Client: The target is a type II toxin-antitoxin system HigB family toxin from unclassified Bradyrhizobium, and the binder is a nanobody.

Target sequence: MRIHGHGLMQKFWTNFPDAEKSLRAWFYEAKAASWNMPAELKAHYRHASILKRGRAVFNICGNKYRLVVHINYDAGIVLIGWLGTHADYDNISAEQI

Starting nanobody sequence: QVQLQESGGGLVQAGGSLRLSCTVSGRTSDIIFMGWFRQAAGKGREFVAAMSWLIGLTYHTDSVKGRFTISKDSAKNTMYLQMNSLKPEDTAVYYCAHIDYLVVSAGVIEVDNWGQGTQVTVSS

Every structure here, and every gain, loss or lack of change, is a computed estimate and not a measurement. Residues are numbered sequentially along each chain. The first step is L to A at position 57, in the binder's CDR2. What does it do?

Consultant: The modelled interaction gets weaker, so the parent stays as it is. In the parent, L57 packs against the target's V68 and W82, on strands, and I92, in a loop. With alanine, the model no longer settles on a reliable arrangement. A likely reason is size: alanine keeps the apolar character but has much less surface to offer these three residues.

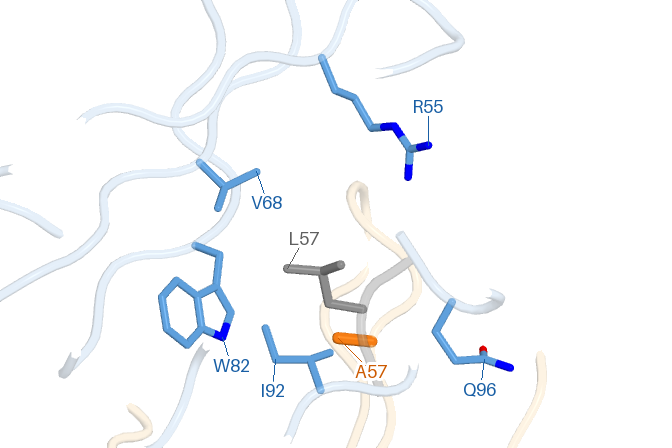
Close-up of L to A at position 57, old side chain gray and new one orange, with target residues R55, V68, W82, I92 and Q96 in blue. These views use one predicted model apiece and draw its polar contacts as dashes; the text counts only contacts that most of the models share.

Client: Next is V to R at position 104, in CDR3. What happens there?

Consultant: This variant is predicted to bind more weakly, and the parent is kept. V104 meets the target through its backbone, which hydrogen-bonds to D88 on a helix. Arginine's positive charge might look attractive beside an aspartate, yet no dependable pose emerges. Perhaps the long side chain is hard to place without disturbing that backbone contact.

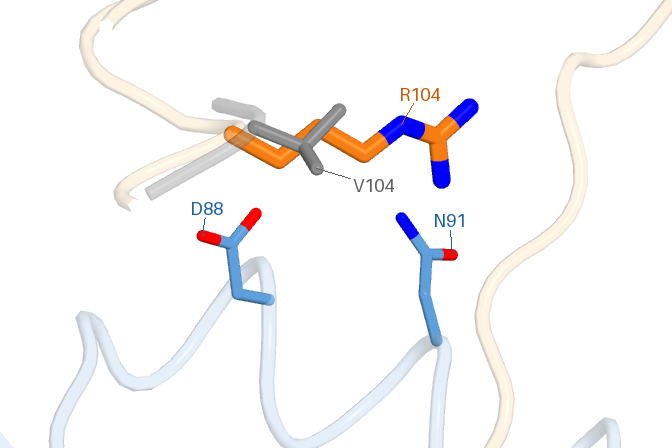
Close-up of V to R at position 104, laid onto the earlier design's pose, with target residues D88 and N91.

Client: And V to N at the same position, 104?

Consultant: It is predicted to destabilize the complex by a wide margin, so valine remains. The contact at stake is again the backbone hydrogen bond to the target's D88, and again the variant has no trustworthy placement. Asparagine is close to valine in size, so bulk alone is a poor explanation. Arginine and asparagine are both polar, which may be what this spot tolerates badly.

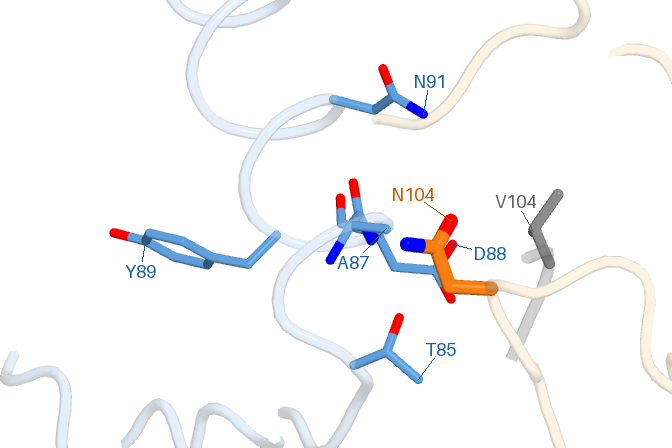
Close-up of V to N at position 104, laid onto the earlier design's pose, with target residues T85, A87, D88, Y89 and N91.

Client: The next step pairs two substitutions: L to Q at position 57 in CDR2, and Y to R at position 101 in CDR3. How does the pair fare?

Consultant: The modelled interaction gets much weaker, and neither substitution is carried forward. L57 covers the target's V68, W82 and I92, while Y101 lies against L8, K11, F12 and N15 on a helix. The model cannot place the double variant with confidence. Polar glutamine is a poor match for an apolar patch, and arginine brings positive charge close to K11, but the pair cannot show which matters more.

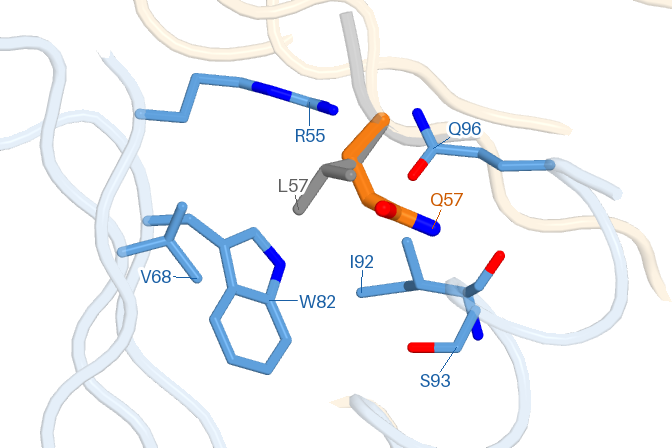
Close-up of L to Q at position 57, laid onto the earlier design's pose, with target residues R55, V68, W82, I92, S93 and Q96.

Client: Another pair, both in CDR3: Y to F at position 101 and S to R at position 105.

Consultant: Together they are predicted to bind far more weakly, so the parent is unchanged. Y101 packs on L8, K11, F12 and N15 of the target. S105 hydrogen-bonds to T85 and D88, and its backbone also bonds to D88. No convincing pose survives the double change. Replacing a small serine with a long arginine may be the more disruptive part, since phenylalanine resembles tyrosine, but the step does not separate them.

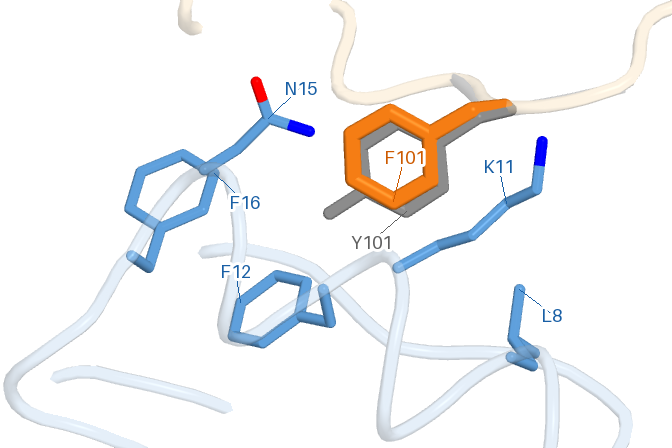
Close-up of Y to F at position 101, laid onto the earlier design's pose, with target residues L8, K11, F12, N15 and F16.

Client: What about I to F at position 55 in CDR2, together with V to I at position 108 in CDR3?

Consultant: The pair is predicted to destabilize the complex, and the parent holds. I55 rests on V69, H70 and G81, all on target strands, whereas V108 makes only marginal contact with N15. The variant's position is left uncertain. Both new side chains are larger, so crowding is a possible cause, though the blame cannot be divided between them.

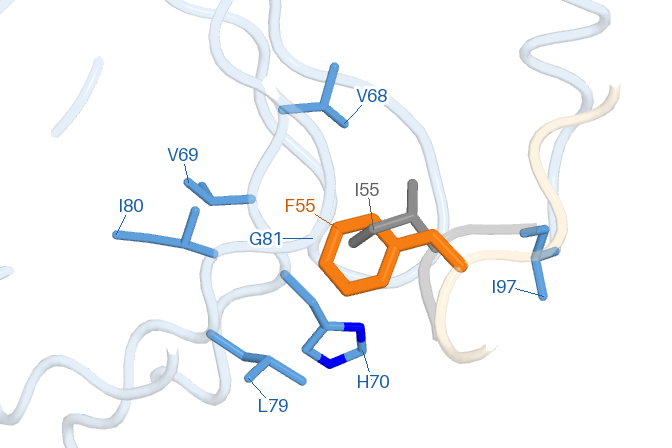
Close-up of I to F at position 55, with target residues V68, V69, H70, L79, I80, G81 and I97.

Client: Now a single substitution in CDR3, D to G at position 100.

Consultant: The prediction is essentially level with the parent, which is retained. D100 packs on the target's K11 and forms a salt bridge with it; glycine gives that up and only grazes the lysine. The model sees little cost, perhaps because the binder's E110 also forms a salt bridge with K11.

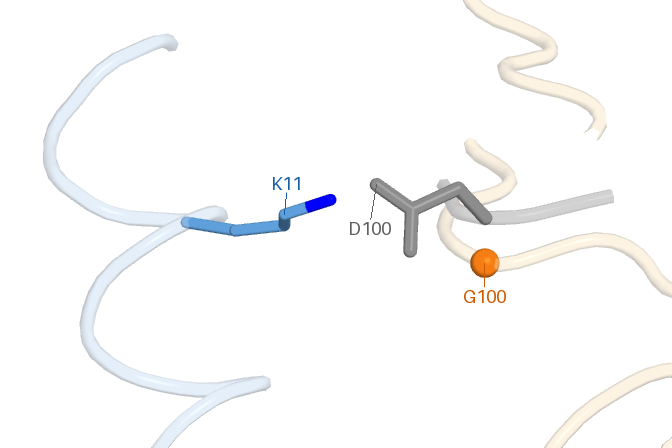
Close-up of D to G at position 100, with target residue K11.

Client: Back to CDR2: L to W at position 57?

Consultant: This one is predicted to bind more weakly, and leucine stays. The neighbors are the same V68, W82 and I92, and the model finds no secure arrangement for the larger side chain. Tryptophan is apolar enough for them, so its bulk is the likelier problem. Alanine, much smaller, also does worse here, which suggests that leucine's intermediate size suits the site.

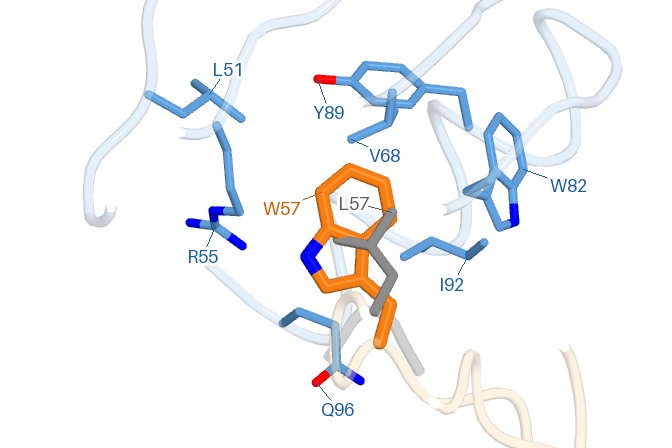
Close-up of L to W at position 57, with target residues L51, R55, V68, W82, Y89, I92 and Q96.

Client: The next pair is F to Y at position 33 in CDR1 and Y to H at position 101 in CDR3.

Consultant: Together they are predicted to bind more tightly, and both are carried forward into a new parent. F33 packs only on W82; Y33 packs on W82 and L8, and its side chain hydrogen-bonds to the backbone of L83. H101 loses contact with L8 but keeps K11, F12 and N15 and adds a hydrogen bond to N15. Extra polar contacts at both positions may help, but the gain belongs to the pair, not to either substitution alone.

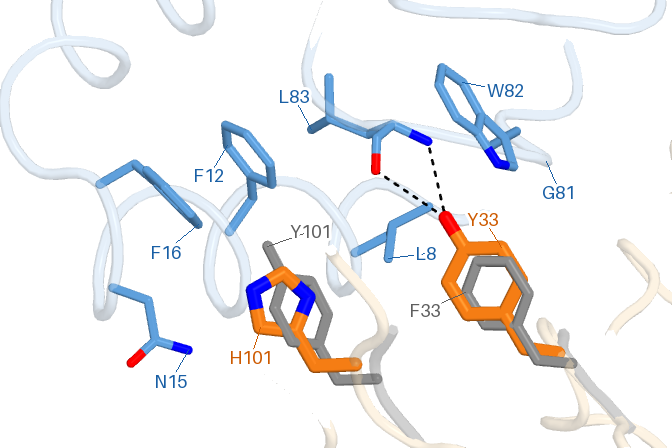
Close-up of Y to H at position 101 and F to Y at position 33, with target residues L8, F12, N15, F16, G81, W82 and L83.

Client: On that parent, take T to M at position 58 in CDR2 with V to L at position 103 in CDR3.

Consultant: The modelled interaction gets much weaker, so neither is kept. T58 touches the target's Q96, while V103 packs on F12 and F16, at the end of a helix and in the loop after it. With both changed, the pose is no longer reliable. Each new side chain is larger than the old one and may fit poorly, but this step cannot say which is responsible.

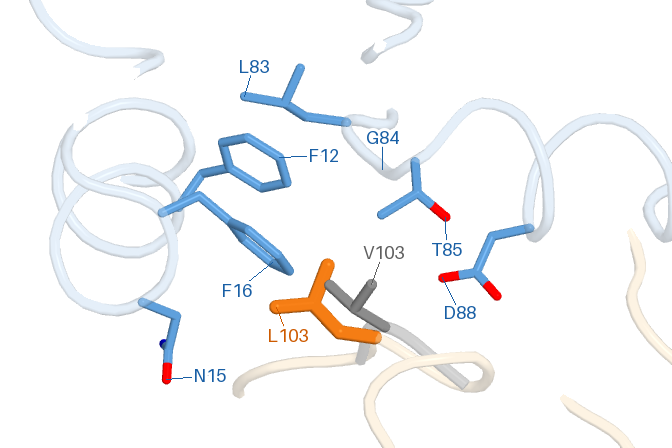
Close-up of V to L at position 103, with target residues F12, N15, F16, L83, G84, T85 and D88.

Client: How about S to N at position 52, in CDR2?

Consultant: It is predicted to destabilize the complex strongly, and serine remains. The side chain of S52 hydrogen-bonds to the backbone of G81, on a target strand. Asparagine can also hydrogen-bond, yet the model offers no firm pose for it. The extra size may be what this close contact cannot absorb.

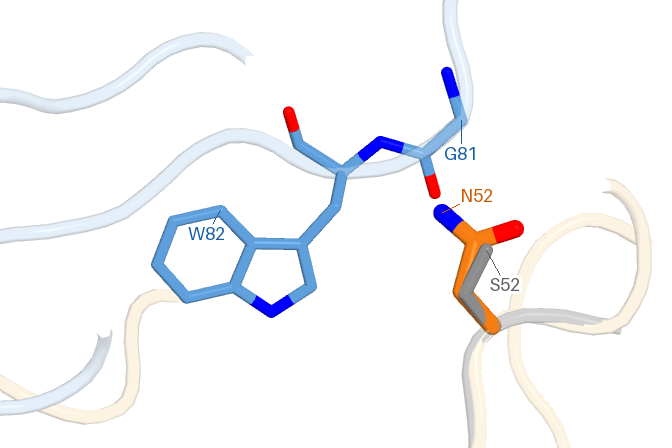
Close-up of S to N at position 52, laid onto the earlier design's pose, with target residues G81 and W82.

Client: Then T to L at position 58, on its own.

Consultant: The variant is predicted to bind more tightly and becomes the parent, so L58 joins Y33 and H101. T58 touches Q96; L58 instead packs on E95 and pairs backbone to backbone with S93, both in a target loop. The binder's I55 also gains a backbone hydrogen bond to R55, although the S52 bond to G81 and I55's contact with H70 drop out of the model. Leucine's larger apolar surface may help CDR2 settle against the loop.

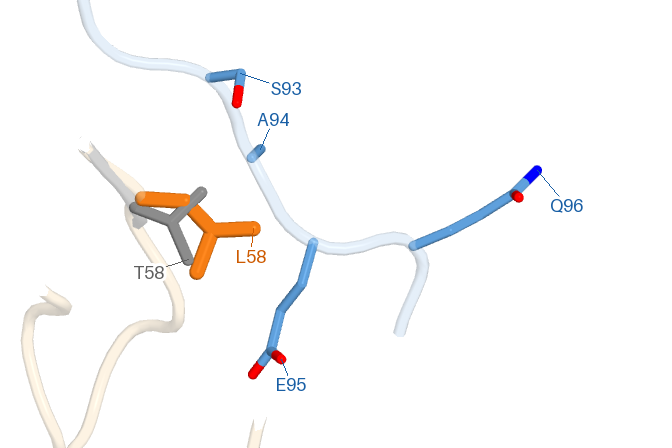
Close-up of T to L at position 58, with target residues S93, A94, E95 and Q96.

Client: In CDR1, what follows from I to D at position 32?

Consultant: A much weaker modelled interaction, so isoleucine is kept. I32 packs on L8, on a target helix, and the aspartate variant has no pose worth trusting. Putting a negative charge against an apolar leucine, with nothing to pay for the lost water, is a plausible cause.

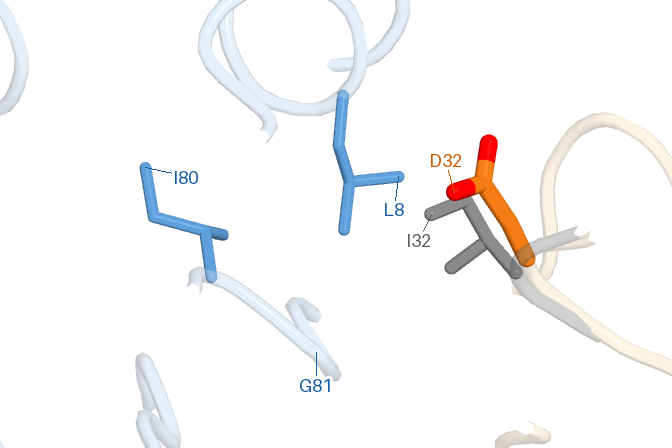
Close-up of I to D at position 32, laid onto the earlier design's pose, with target residues L8, I80 and G81.

Client: Position 101 comes up again, this time H to L.

Consultant: It is predicted to stabilize the complex by a large margin, and L101 enters the parent beside Y33 and L58. H101 packs on K11, F12 and N15 and hydrogen-bonds to N15; L101 keeps the packing and gives up the bond. Elsewhere, I55 gains V69 and H70 and L58 gains A94, while L54 loses L79 and E110 loses its salt bridge with K11. Apolar leucine may simply suit F12 better than histidine does.

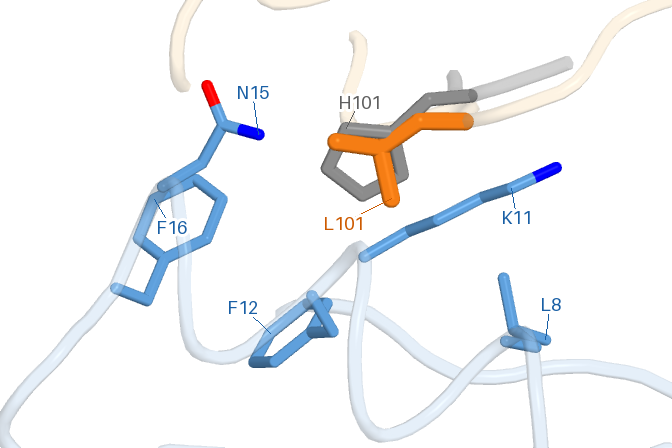
Close-up of H to L at position 101, with target residues L8, K11, F12, N15 and F16.

Client: Next, V to L at position 103 as a single substitution.

Consultant: This is predicted to bind far more weakly, and valine stays. L103 still packs on F12 and F16 and even reaches N15, so its own contacts do not explain the drop. Around it, however, A106 and V108 lose F16, and K65 loses its hydrogen bond to N91. The larger side chain may be pushing its neighbors away. It also shows that this substitution is unfavorable without T to M at position 58, which remains untested alone.

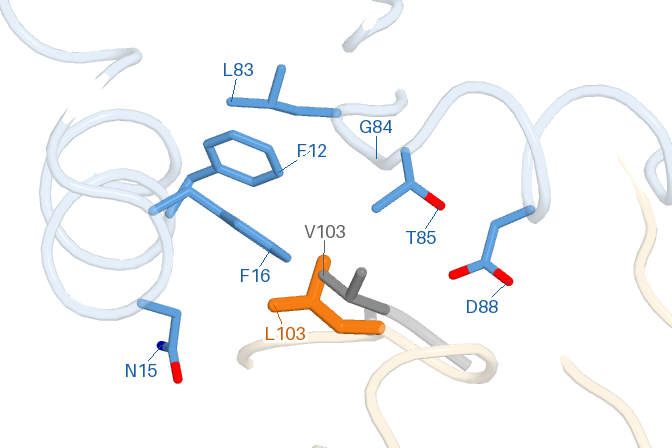
Close-up of V to L at position 103, with target residues F12, N15, F16, L83, G84, T85 and D88.

Client: And Y to M at position 59, in CDR2?

Consultant: The prediction barely moves, so the parent keeps its tyrosine. Y59 packs on D88, N91 and I92; M59 holds D88 and I92 but drops N91, and I55 loses V69. Methionine is also sizeable and largely apolar, which may be enough to cover I92.

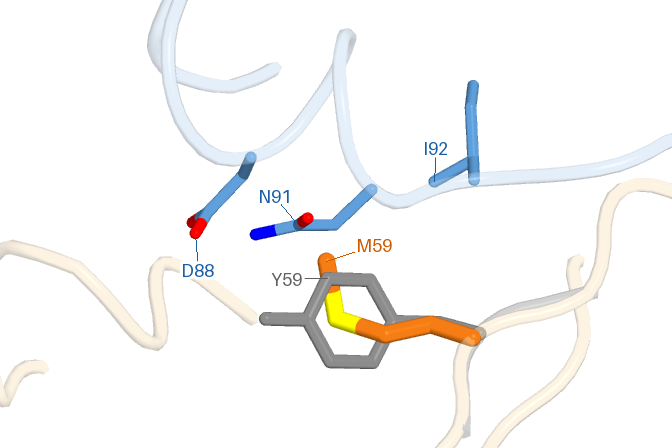
Close-up of Y to M at position 59, with target residues D88, N91 and I92.

Client: What does G to E at position 56, also in CDR2, do?

Consultant: It is predicted to be neutral, and glycine is retained. G56 pairs backbone to backbone with the target's E95. E56 loses that bond and only brushes R55 and Q96, while L58 loses A94 and E95 and I55 loses V69. Y59 and S105 each gain a hydrogen bond to D88, so losses and gains may roughly cancel.

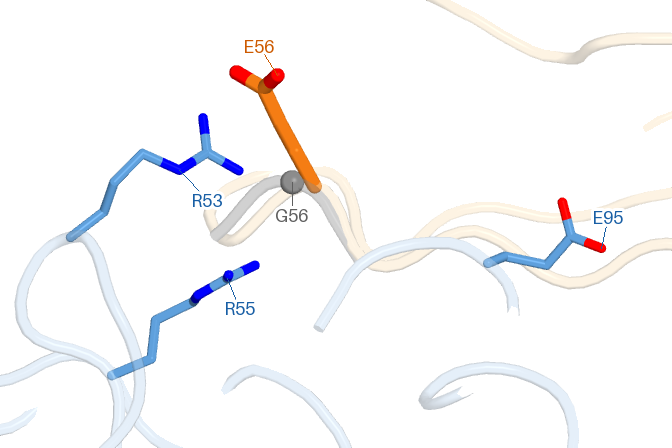
Close-up of G to E at position 56, with target residues R53, R55 and E95.

Client: Which design stands as the best overall?

Consultant: The parent carrying F to Y at position 33, T to L at position 58 and Y to L at position 101, the last reached by way of histidine. It is predicted to bind far more tightly than the starting nanobody, with a confidently modelled interface.

Final nanobody sequence: QVQLQESGGGLVQAGGSLRLSCTVSGRTSDIIYMGWFRQAAGKGREFVAAMSWLIGLLYHTDSVKGRFTISKDSAKNTMYLQMNSLKPEDTAVYYCAHIDLLVVSAGVIEVDNWGQGTQVTVSS

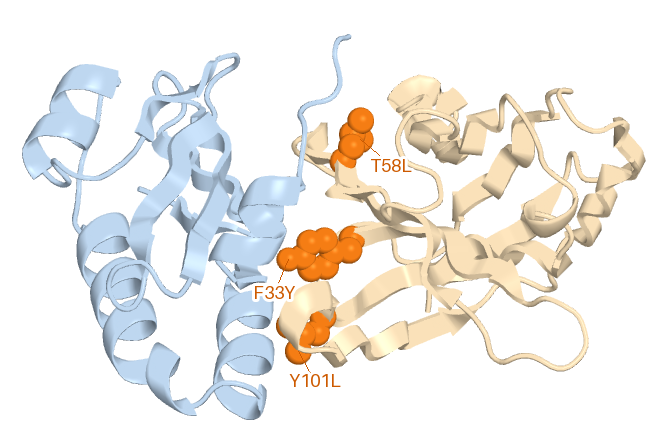
The whole final complex, target pale blue and binder pale orange, with the side chains that differ from the start as orange spheres.

Client: What, then, does this target want from a binder?

Consultant: The predictions favor apolar side chains of fitted size. In CDR2, position 57 wants leucine against V68 and W82: alanine and tryptophan each do worse alone, and glutamine fails in a pair. Position 58 favors leucine, lying along the loop at S93 to E95. In CDR3, leucine at 101 suits the helix face of K11, F12 and N15, and valine at 103 suits F12 and F16, where even leucine is costly. In CDR1, position 32 should stay apolar against L8. Tyrosine at 33 looks useful for reaching L8, W82 and the backbone of L83, though its benefit is only seen together with a change at 101.

Some polar contacts also deserve protection. Serine at 52 should stay small, and valine at 104 is best left alone, since both polar replacements do worse even though its bond to D88 comes from the backbone. Positions 56, 59 and 100 look more forgiving, as the one substitution tried at each is roughly neutral. Arginine at 105 and phenylalanine at 55 appear only in losing pairs, so caution there is reasonable but unproven. Above all, the predictions advise against charge facing L8 and against added bulk where the fit is already close.